The target is the anti-CBASS protein Acb1, from unclassified Straboviridae.

Target sequence: MKTFAQLVESMKGAYVGVRFDDESLKQLQNLQKMYKIPNPTPTKDMHSTVIYSRVPVDFPICDEVNQVVDRQVQFHVFNTRDGARALVLKIKSDYLTKRHELGTELGATYDFPDYIPHITLSYDVGDKQFSTKPFKLEKDLIIKSEYAEELNLNWKQSKD

Starting minibinder: QVSYDEAYRQARALFEYLQRKPRRELADVFGPSSPNEPVDFDTFFRAYRDWIRSQPPRAYPGQ

Predicted complex (target, then binder):
Amino acid sequence: MKTFAQLVESMKGAYVGVRFDDESLKQLQNLQKMYKIPNPTPTKDMHSTVIYSRVPVDFPICDEVNQVVDRQVQFHVFNTRDGARALVLKIKSDYLTKRHELGTELGATYDFPDYIPHITLSYDVGDKQFSTKPFKLEKDLIIKSEYAEELNLNWKQSKD
Amino acid sequence: QVSYDEAYRQARALFEYLQRKPRRELADVFGPSSPNEPVDFDTFFRAYRDWIRSQPPRAYPGQ
Repeated sequence: MKTFAQLVESMKGAYVGVRFDDESLKQLQNLQKMYKIPNPTPTKDMHSTVIYSRVPVDFPICDEVNQVVDRQVQFHVFNTRDGARALVLKIKSDYLTKRHELGTELGATYDFPDYIPHITLSYDVGDKQFSTKPFKLEKDLIIKSEYAEELNLNWKQSKD
Repeated sequence: QVSYDEAYRQARALFEYLQRKPRRELADVFGPSSPNEPVDFDTFFRAYRDWIRSQPPRAYPGQ
């Protein structure tokens, strides 16, 4: 016999992200250095979320994307539950928007009212302040590929 | 924190997903109180809402 929690947690939520090509990662790392971003996200961990769905969805992954992101970007700070300040680069991409919309059409959910494509440049910048005025990148950012991971709905507080 | 409206939407989406799968999964949870009777969505939604409220909320939309 299953409890309701066991049922929901046995279903695999869906996570889909994108990776950027090597030159894009170098540009992002140069931004981290230029703005002296505290606790910079390692380039191997840089990504942008397409799907974060607590409800399972059969989303077809595109292994080769090669789509250019709009060069006009801006910094933004999200406050995390732990009291940290995460610095992201808000980006614009018709590709990401359309892929997220496809996810919704296929039954994906999203915890927030709006989809805001972004790249986390640091998970905690402390008290450092950043201008939010839009600026243009010197080089294209190129989305290389999509990847999928299981969204583990069975997470417990065992590690706390 | 997931709002009431978003919890309802997530519960609806999940309920519809489960309806596309073998029905045994819902019966395993809610029991055989009425054989072959479809699980009532309002009952499902209340259980889902209790469950989601027990989960840590995401702090922000990014990872």

Every structure and every effect on binding here is a computer prediction, not a measurement.

What happens with isoleucine in place of Leu14 and serine in place of Gln63? In the binder's first helix, Leu14 rests on the target's Met11 and Val55, while Gln63, the last residue, grazes target Tyr15, Tyr52 and Tyr123. The variant ranks worse, and the parent sequence stays. No reliable complex emerges, but isoleucine branches close to the backbone and may fit the hydrophobic surface less well.

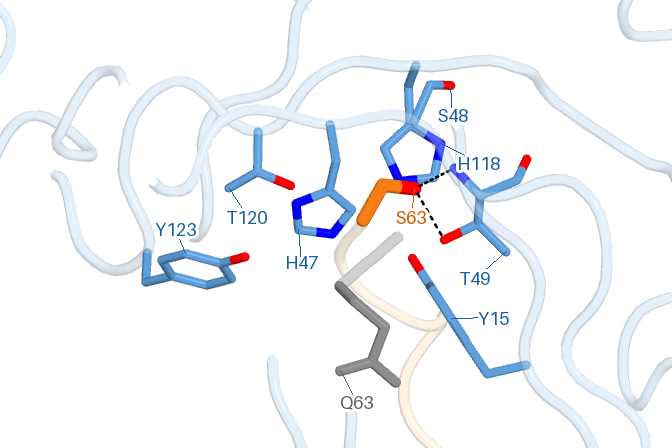
Serine in place of Gln63 near target Tyr15, His47 and Tyr123, with the old side chain gray, the new one orange and target residues blue. Here and below, any dashes link polar atoms that lie close in one sampled model; the discussion ignores those that don't recur across predictions.

How does the binder fare with alanine in place of Leu18, arginine in place of Glu25 and tyrosine in place of Arg58? Leu18 meets target Leu7 and Met11, Glu25 in the second helix also meets Leu7, and Arg58 in the tail lies against target Tyr52 and Phe112. The predicted effect is negative, so the edits are dropped. The binding mode is uncertain; alanine may leave a gap beside Leu7.

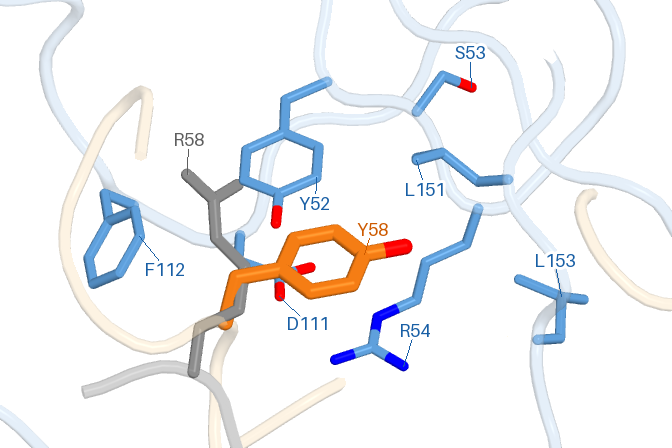
Tyrosine in place of Arg58, with target Tyr52, Asp111 and Phe112.

What about proline in place of Ala13 and phenylalanine in place of Tyr17? From the first helix, Ala13 touches target Val55, and Tyr17 covers target Met11 and Pro56. This is a far poorer predicted binder and is discarded. It finds no convincing position, plausibly because proline lacks the backbone hydrogen that a helix needs.

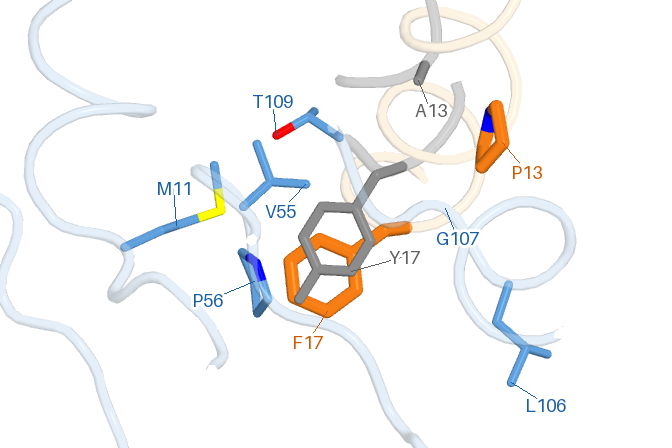
Proline in place of Ala13 and phenylalanine in place of Tyr17, near target Met11, Val55 and Pro56.

What follows from arginine in place of Trp51 and tryptophan in place of Ile52, in the third helix? Trp51 lies across the target's Phe4, Ala5, Val8 and Glu9 and hydrogen-bonds to Glu9, while Ile52 touches target Arg54. The pair is expected to hurt and is not kept. Its placement is unclear, though a charged group probably suits this largely nonpolar patch poorly.

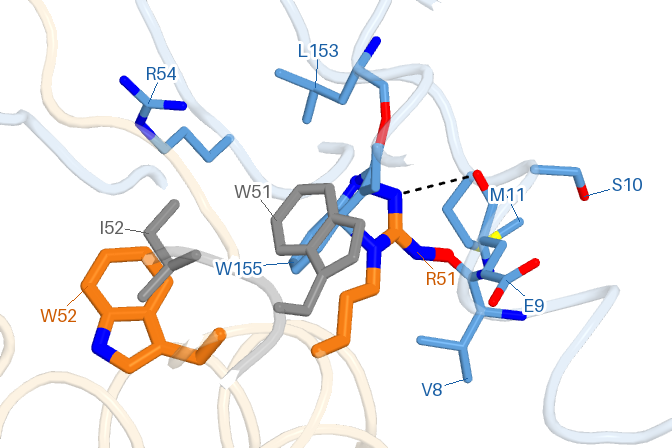
Arginine in place of Trp51 and tryptophan in place of Ile52, near target Val8, Glu9 and Arg54.

What do we get from methionine in place of Leu18 and asparagine in place of Gln63? Leu18 sits against target Leu7 and Met11, and Gln63 only skims target tyrosines. The variant ranks better and becomes the parent sequence. Met18 keeps both partners, and Asn63 brushes a wider area. Elsewhere, binder Arg20 gains a salt bridge to target Asp58, while binder Gln10 loses its hydrogen bond to target Asp111. Flexible methionine may let the helix settle differently, but either edit could be responsible.

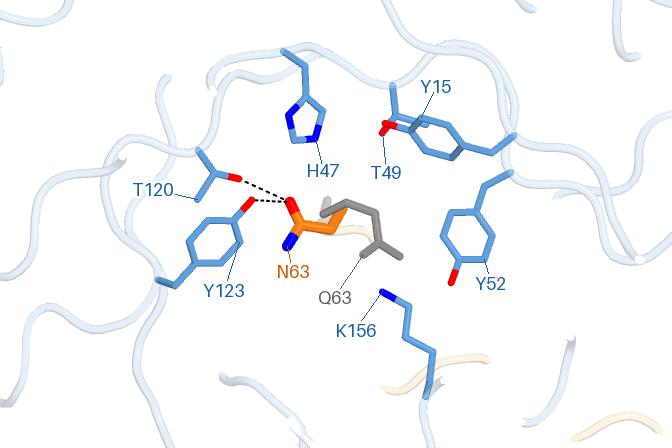
Asparagine in place of Gln63, with target Tyr15, His47 and Tyr123.

How about arginine in place of Thr43 and phenylalanine in place of Trp51? In the third helix, Thr43 has no lasting partner, whereas Trp51 now contacts target Phe4, Ala5, Val8 and Val55. The predicted effect is strongly negative, and the parent sequence stands. With no dependable structure, the cost of a smaller ring cannot be separated from that of an added charge.

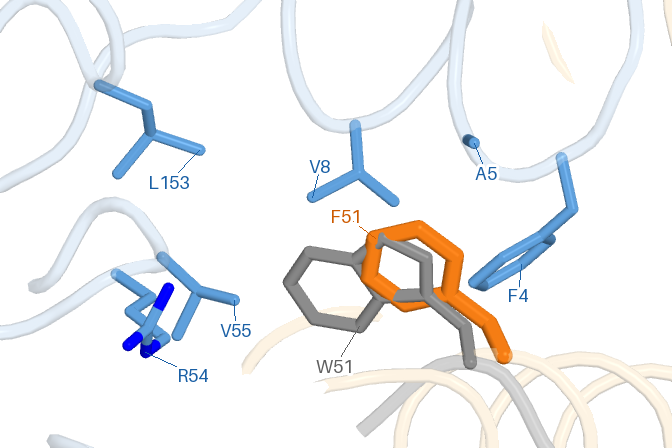
Phenylalanine in place of Trp51, laid onto the parent's pose near target Phe4, Ala5 and Val8.

And if phenylalanine in place of Trp51 comes with glutamine in place of Arg53 and glutamine in place of Asn63? Trp51 covers the same patch, nearby Arg53 has no stable contact, and Asn63 lightly meets target residues including His47 and Tyr123. The variant ranks far worse and is set aside. No trustworthy arrangement appears; the shared phenylalanine is a suspect, but it has not been tested alone.

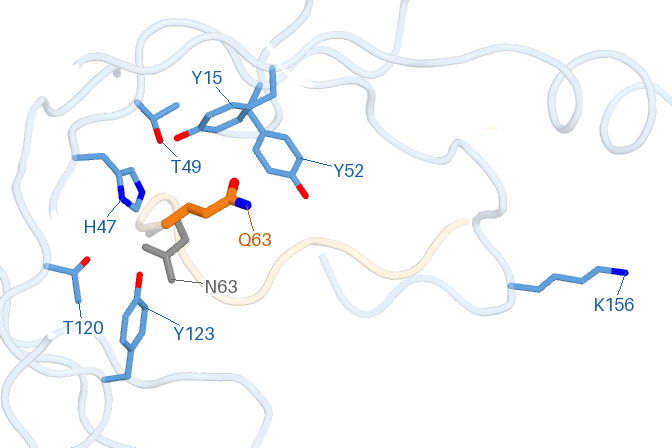
Glutamine in place of Asn63, with target Tyr15, His47 and Tyr123.

What comes of proline in place of Glu25 and serine in place of Gly62? Glu25 leans on target Leu7, and Gly62 in the tail just reaches target Phe78 and His118. Together they are predicted to be highly deleterious, and neither is retained. The complex is poorly defined; proline may distort the second helix, or serine may restrict the tail.

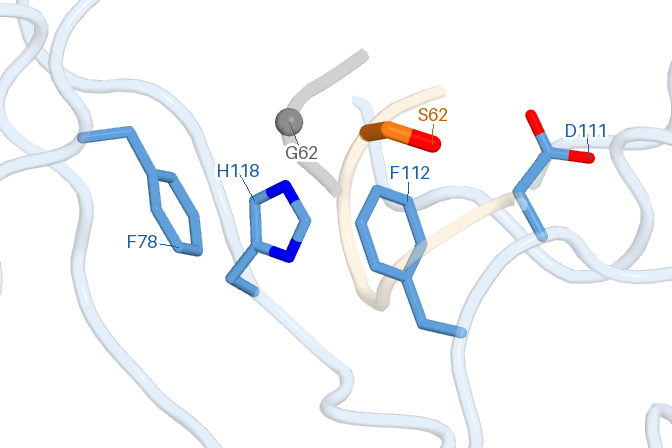
Serine in place of Gly62, laid onto the parent's pose near target Phe78 and His118.

Where do leucine in place of Phe30 and lysine in place of Tyr60 lead? Phe30, in the second helix, presses on target Phe4, and Tyr60 in the tail lies on target Phe78 and Thr80. They are expected to hurt greatly and are rejected. No clear docking results, and the loss of ring-to-ring contact with Phe4 is one possible cause.

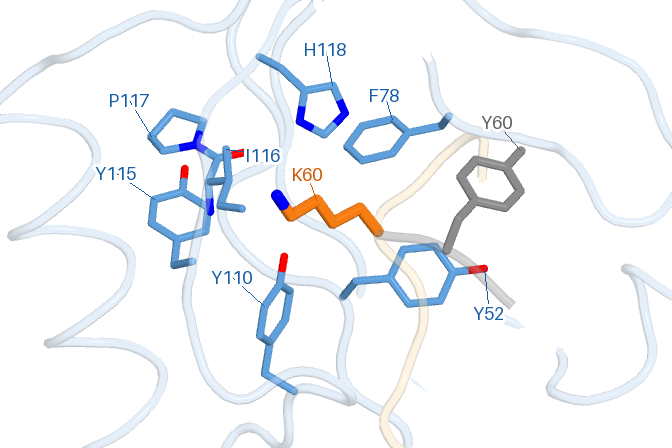
Lysine in place of Tyr60, laid onto the parent's pose near target Phe78 and His118.

What should we expect from methionine in place of Asp28, tryptophan in place of Ala47 and asparagine in place of Arg58? Asp28 grazes target Met1 and Lys2, and Ala47 in the third helix adjoins target Phe4. Arg58 touches target Tyr52 and Phe112 and forms a salt bridge with Asp111. The result is a much poorer predicted binder, which goes no further. Its geometry is unresolved, but tryptophan could crowd Phe4, and asparagine cannot keep the salt bridge.

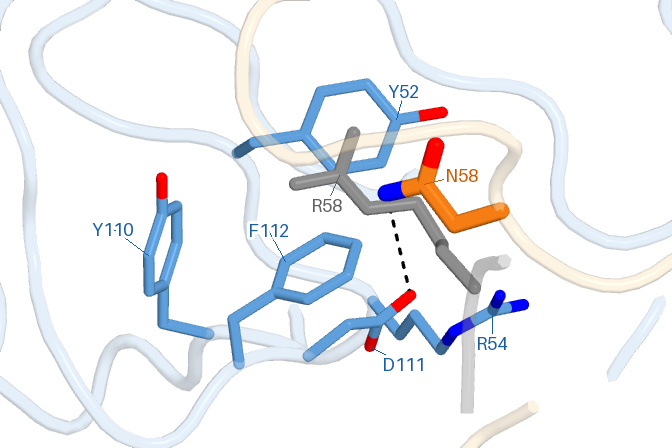
Asparagine in place of Arg58, with target Tyr52, Asp111 and Phe112.

What is the effect of glutamine in place of Glu6, histidine in place of Pro22 and glutamine in place of Arg53? These sit in the first helix, the following loop and the third helix, and none steadily touches the target. The predicted effect is positive, giving a new parent sequence. His22 now reaches target Met11, while both glutamines lack lasting partners. Binder Lys21 gains a salt bridge to target Asp58, and Trp51 regains its hydrogen bond to target Glu9, though Leu14 leaves target Met11. The histidine ring may extend the interface, but its contribution is not isolated.

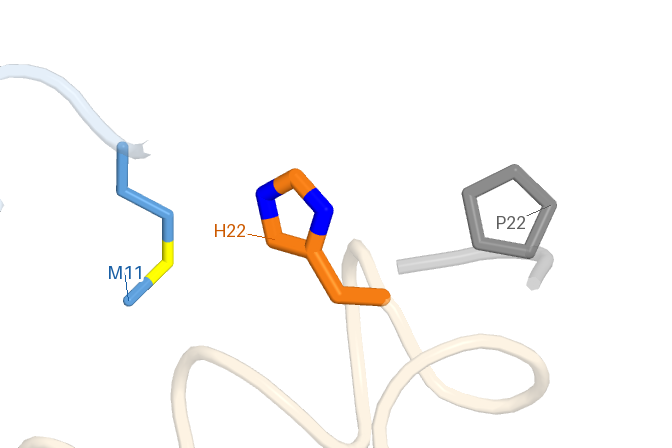
Histidine in place of Pro22 beside target Met11, with the old binder laid onto the new pose.

How do lysine in place of Tyr8, phenylalanine in place of Trp51 and glycine in place of Tyr60 work together? Tyr8, in the first helix, has no regular partner. Trp51 spans target Phe4, Ala5, Val8, Glu9 and Val55, and Tyr60 contacts target Phe78, Thr80 and Ala86. The combination is predicted to be beneficial and is carried forward. The binder shifts: Phe51 gives up Val55 and the Glu9 hydrogen bond but meets target Trp155, as does binder Ile52. Lys8 has no steady contact, Gly60 only skims target Phe112, and the salt bridges to target Asp58 disappear. Since phenylalanine appeared in losing variants before, its value probably depends on context, perhaps a tail free to move.

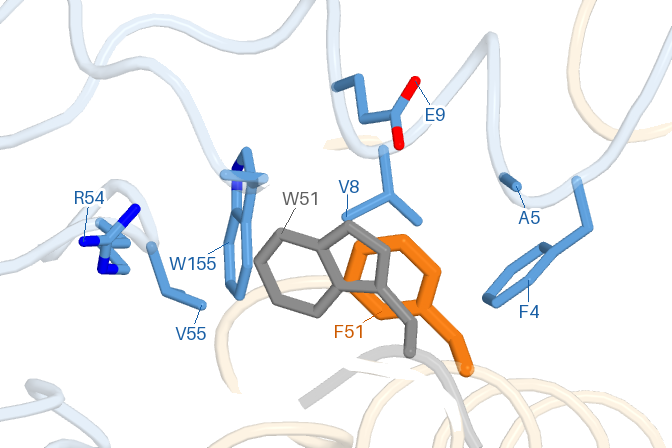
Phenylalanine in place of Trp51, with target Phe4, Val8, Glu9 and Trp155.

What do tyrosine in place of Phe44 and valine in place of Ala59 do? Phe44, in the third helix, sits against target Phe4, while Ala59 brushes target Asp111, Phe112 and Lys159. The variant ranks much worse, leaving the parent sequence unchanged. Its contacts cannot be read reliably, but burying a hydroxyl beside Phe4 could be costly.

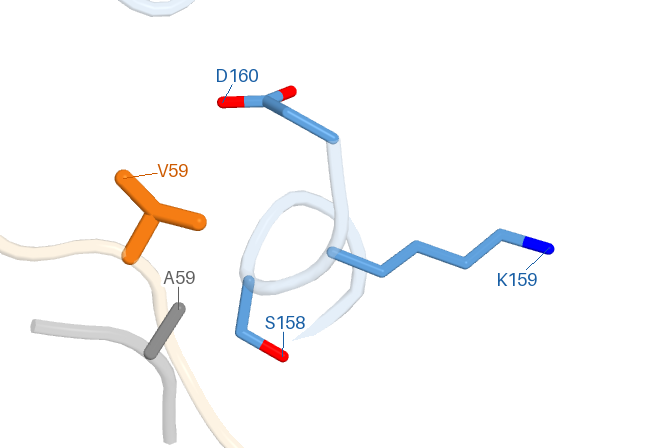
Valine in place of Ala59, near target Ser158, Lys159 and Asp160.

How does the design respond to glycine in place of His22, proline in place of Gly60 and tyrosine in place of Gly62? His22 rests on target Met11, and the glycines lightly touch target Phe112 and Phe78, respectively. The predicted effect is sharply negative, so all are abandoned. No firm pose forms; losing the histidine ring or stiffening the tail might explain it.

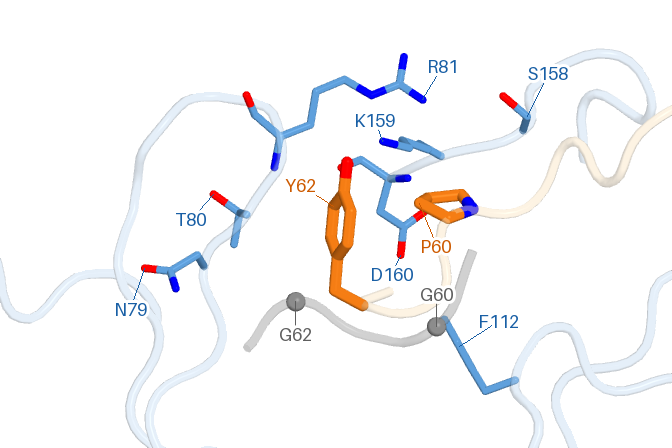
Proline in place of Gly60 and tyrosine in place of Gly62, laid onto the parent's pose near target Arg81 and Phe112.

What of histidine in place of Arg9, arginine in place of Leu26 and tyrosine in place of Phe51? Arg9 in the first helix meets target Glu105, Leu26 in the second grazes target Leu7, and Phe51 lies between the target's first helix and Trp155. This set is expected to hurt badly and is not adopted. The fit is indeterminate, though polar groups at 26 and 51 may disturb hydrophobic packing.

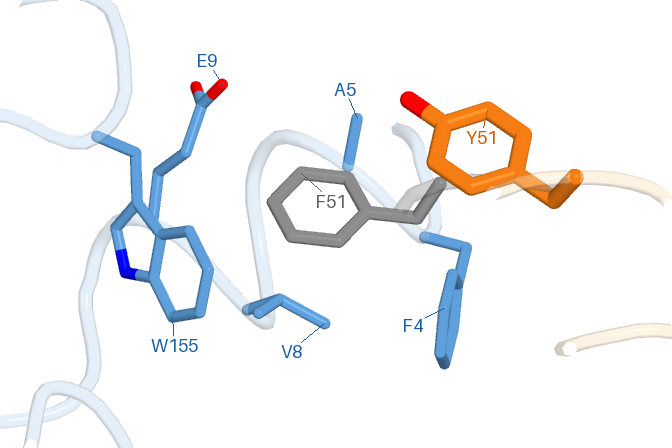
Tyrosine in place of Phe51, laid onto the parent's pose near target Phe4, Val8 and Trp155.

What results from lysine in place of Pro32 and serine in place of Ala59? Pro32, in a loop, has no persistent contact, and Ala59 skims target Asp111, Phe112 and Lys159. This is a better predicted binder and takes over as the parent sequence. Lys32 also lacks a partner, and Ser59 grazes target Arg81 and Phe112. Binder Val29 gains target Leu7, while binder Leu14 loses target Val55. These contacts do not readily explain the gain.

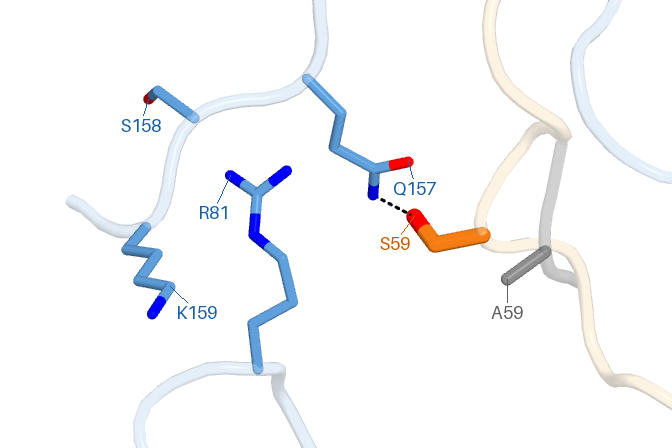
Serine in place of Ala59, near target Arg81, Gln157 and Lys159.

What happens with phenylalanine in place of Arg9 and valine in place of Phe30? Arg9 forms a salt bridge with target Glu105, and Phe30 contacts target Phe4. The pair is predicted to be severely deleterious and is dropped. No credible complex is found. Phenylalanine cannot pair with the charge, and valine, like leucine earlier, may cover Phe4 inadequately.

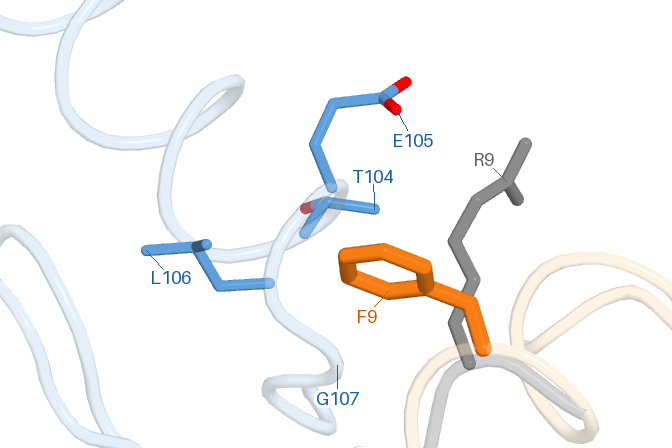
Phenylalanine in place of Arg9, laid onto the parent's pose near target Glu105.

The best design is the variant that introduces Lys32 and Ser59, which ranks far better than the start and has a confidently predicted interface.

Final sequence: QVSYDQAKRQARALFEYMQRKHRRELADVFGKSSPNEPVDFDTFFRAYRDFIQSQPPRSGPGN

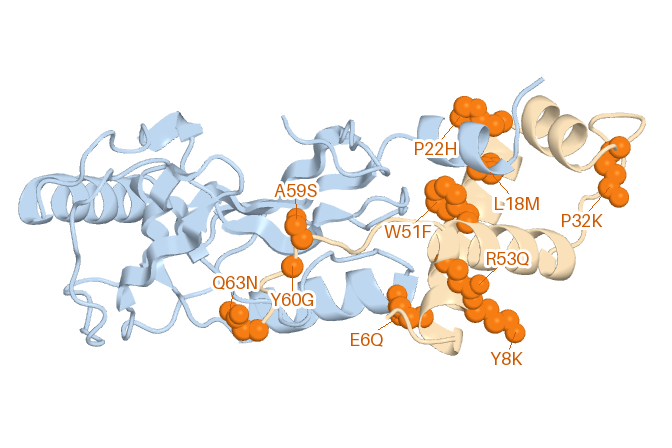
The final complex, with the target pale blue, the binder pale orange and side chains that differ from the start as orange spheres.

The predictions favor a hydrophobic cradle for the target's first helix. Binder Val29, Phe30, Phe44, Ala47, Tyr48 and Phe51 surround target Phe4, suggesting aromatic rings around a small residue at 47. Binder Leu14, Tyr17, Met18 and His22 together cover target Leu7, Val8, Met11 and Pro56, while Phe51 and Ile52 reach target Trp155. At the edges, the favored design uses polar side chains: binder Arg9 pairs with target Glu105, Glu25 with target Lys2, and Gln6 hydrogen-bonds to the backbone of target Thr104 and Ala108. Binder Arg58 lies against target Asp111 and Trp155, despite the like charge of target Arg54 nearby.

The predictions lean toward small residues at 59, 60 and 62, and against helical prolines, a smaller side chain at 30, hydroxyls at 44 or 51, and a charge at 51. Because the edits always come in groups, each of these preferences remains an inference.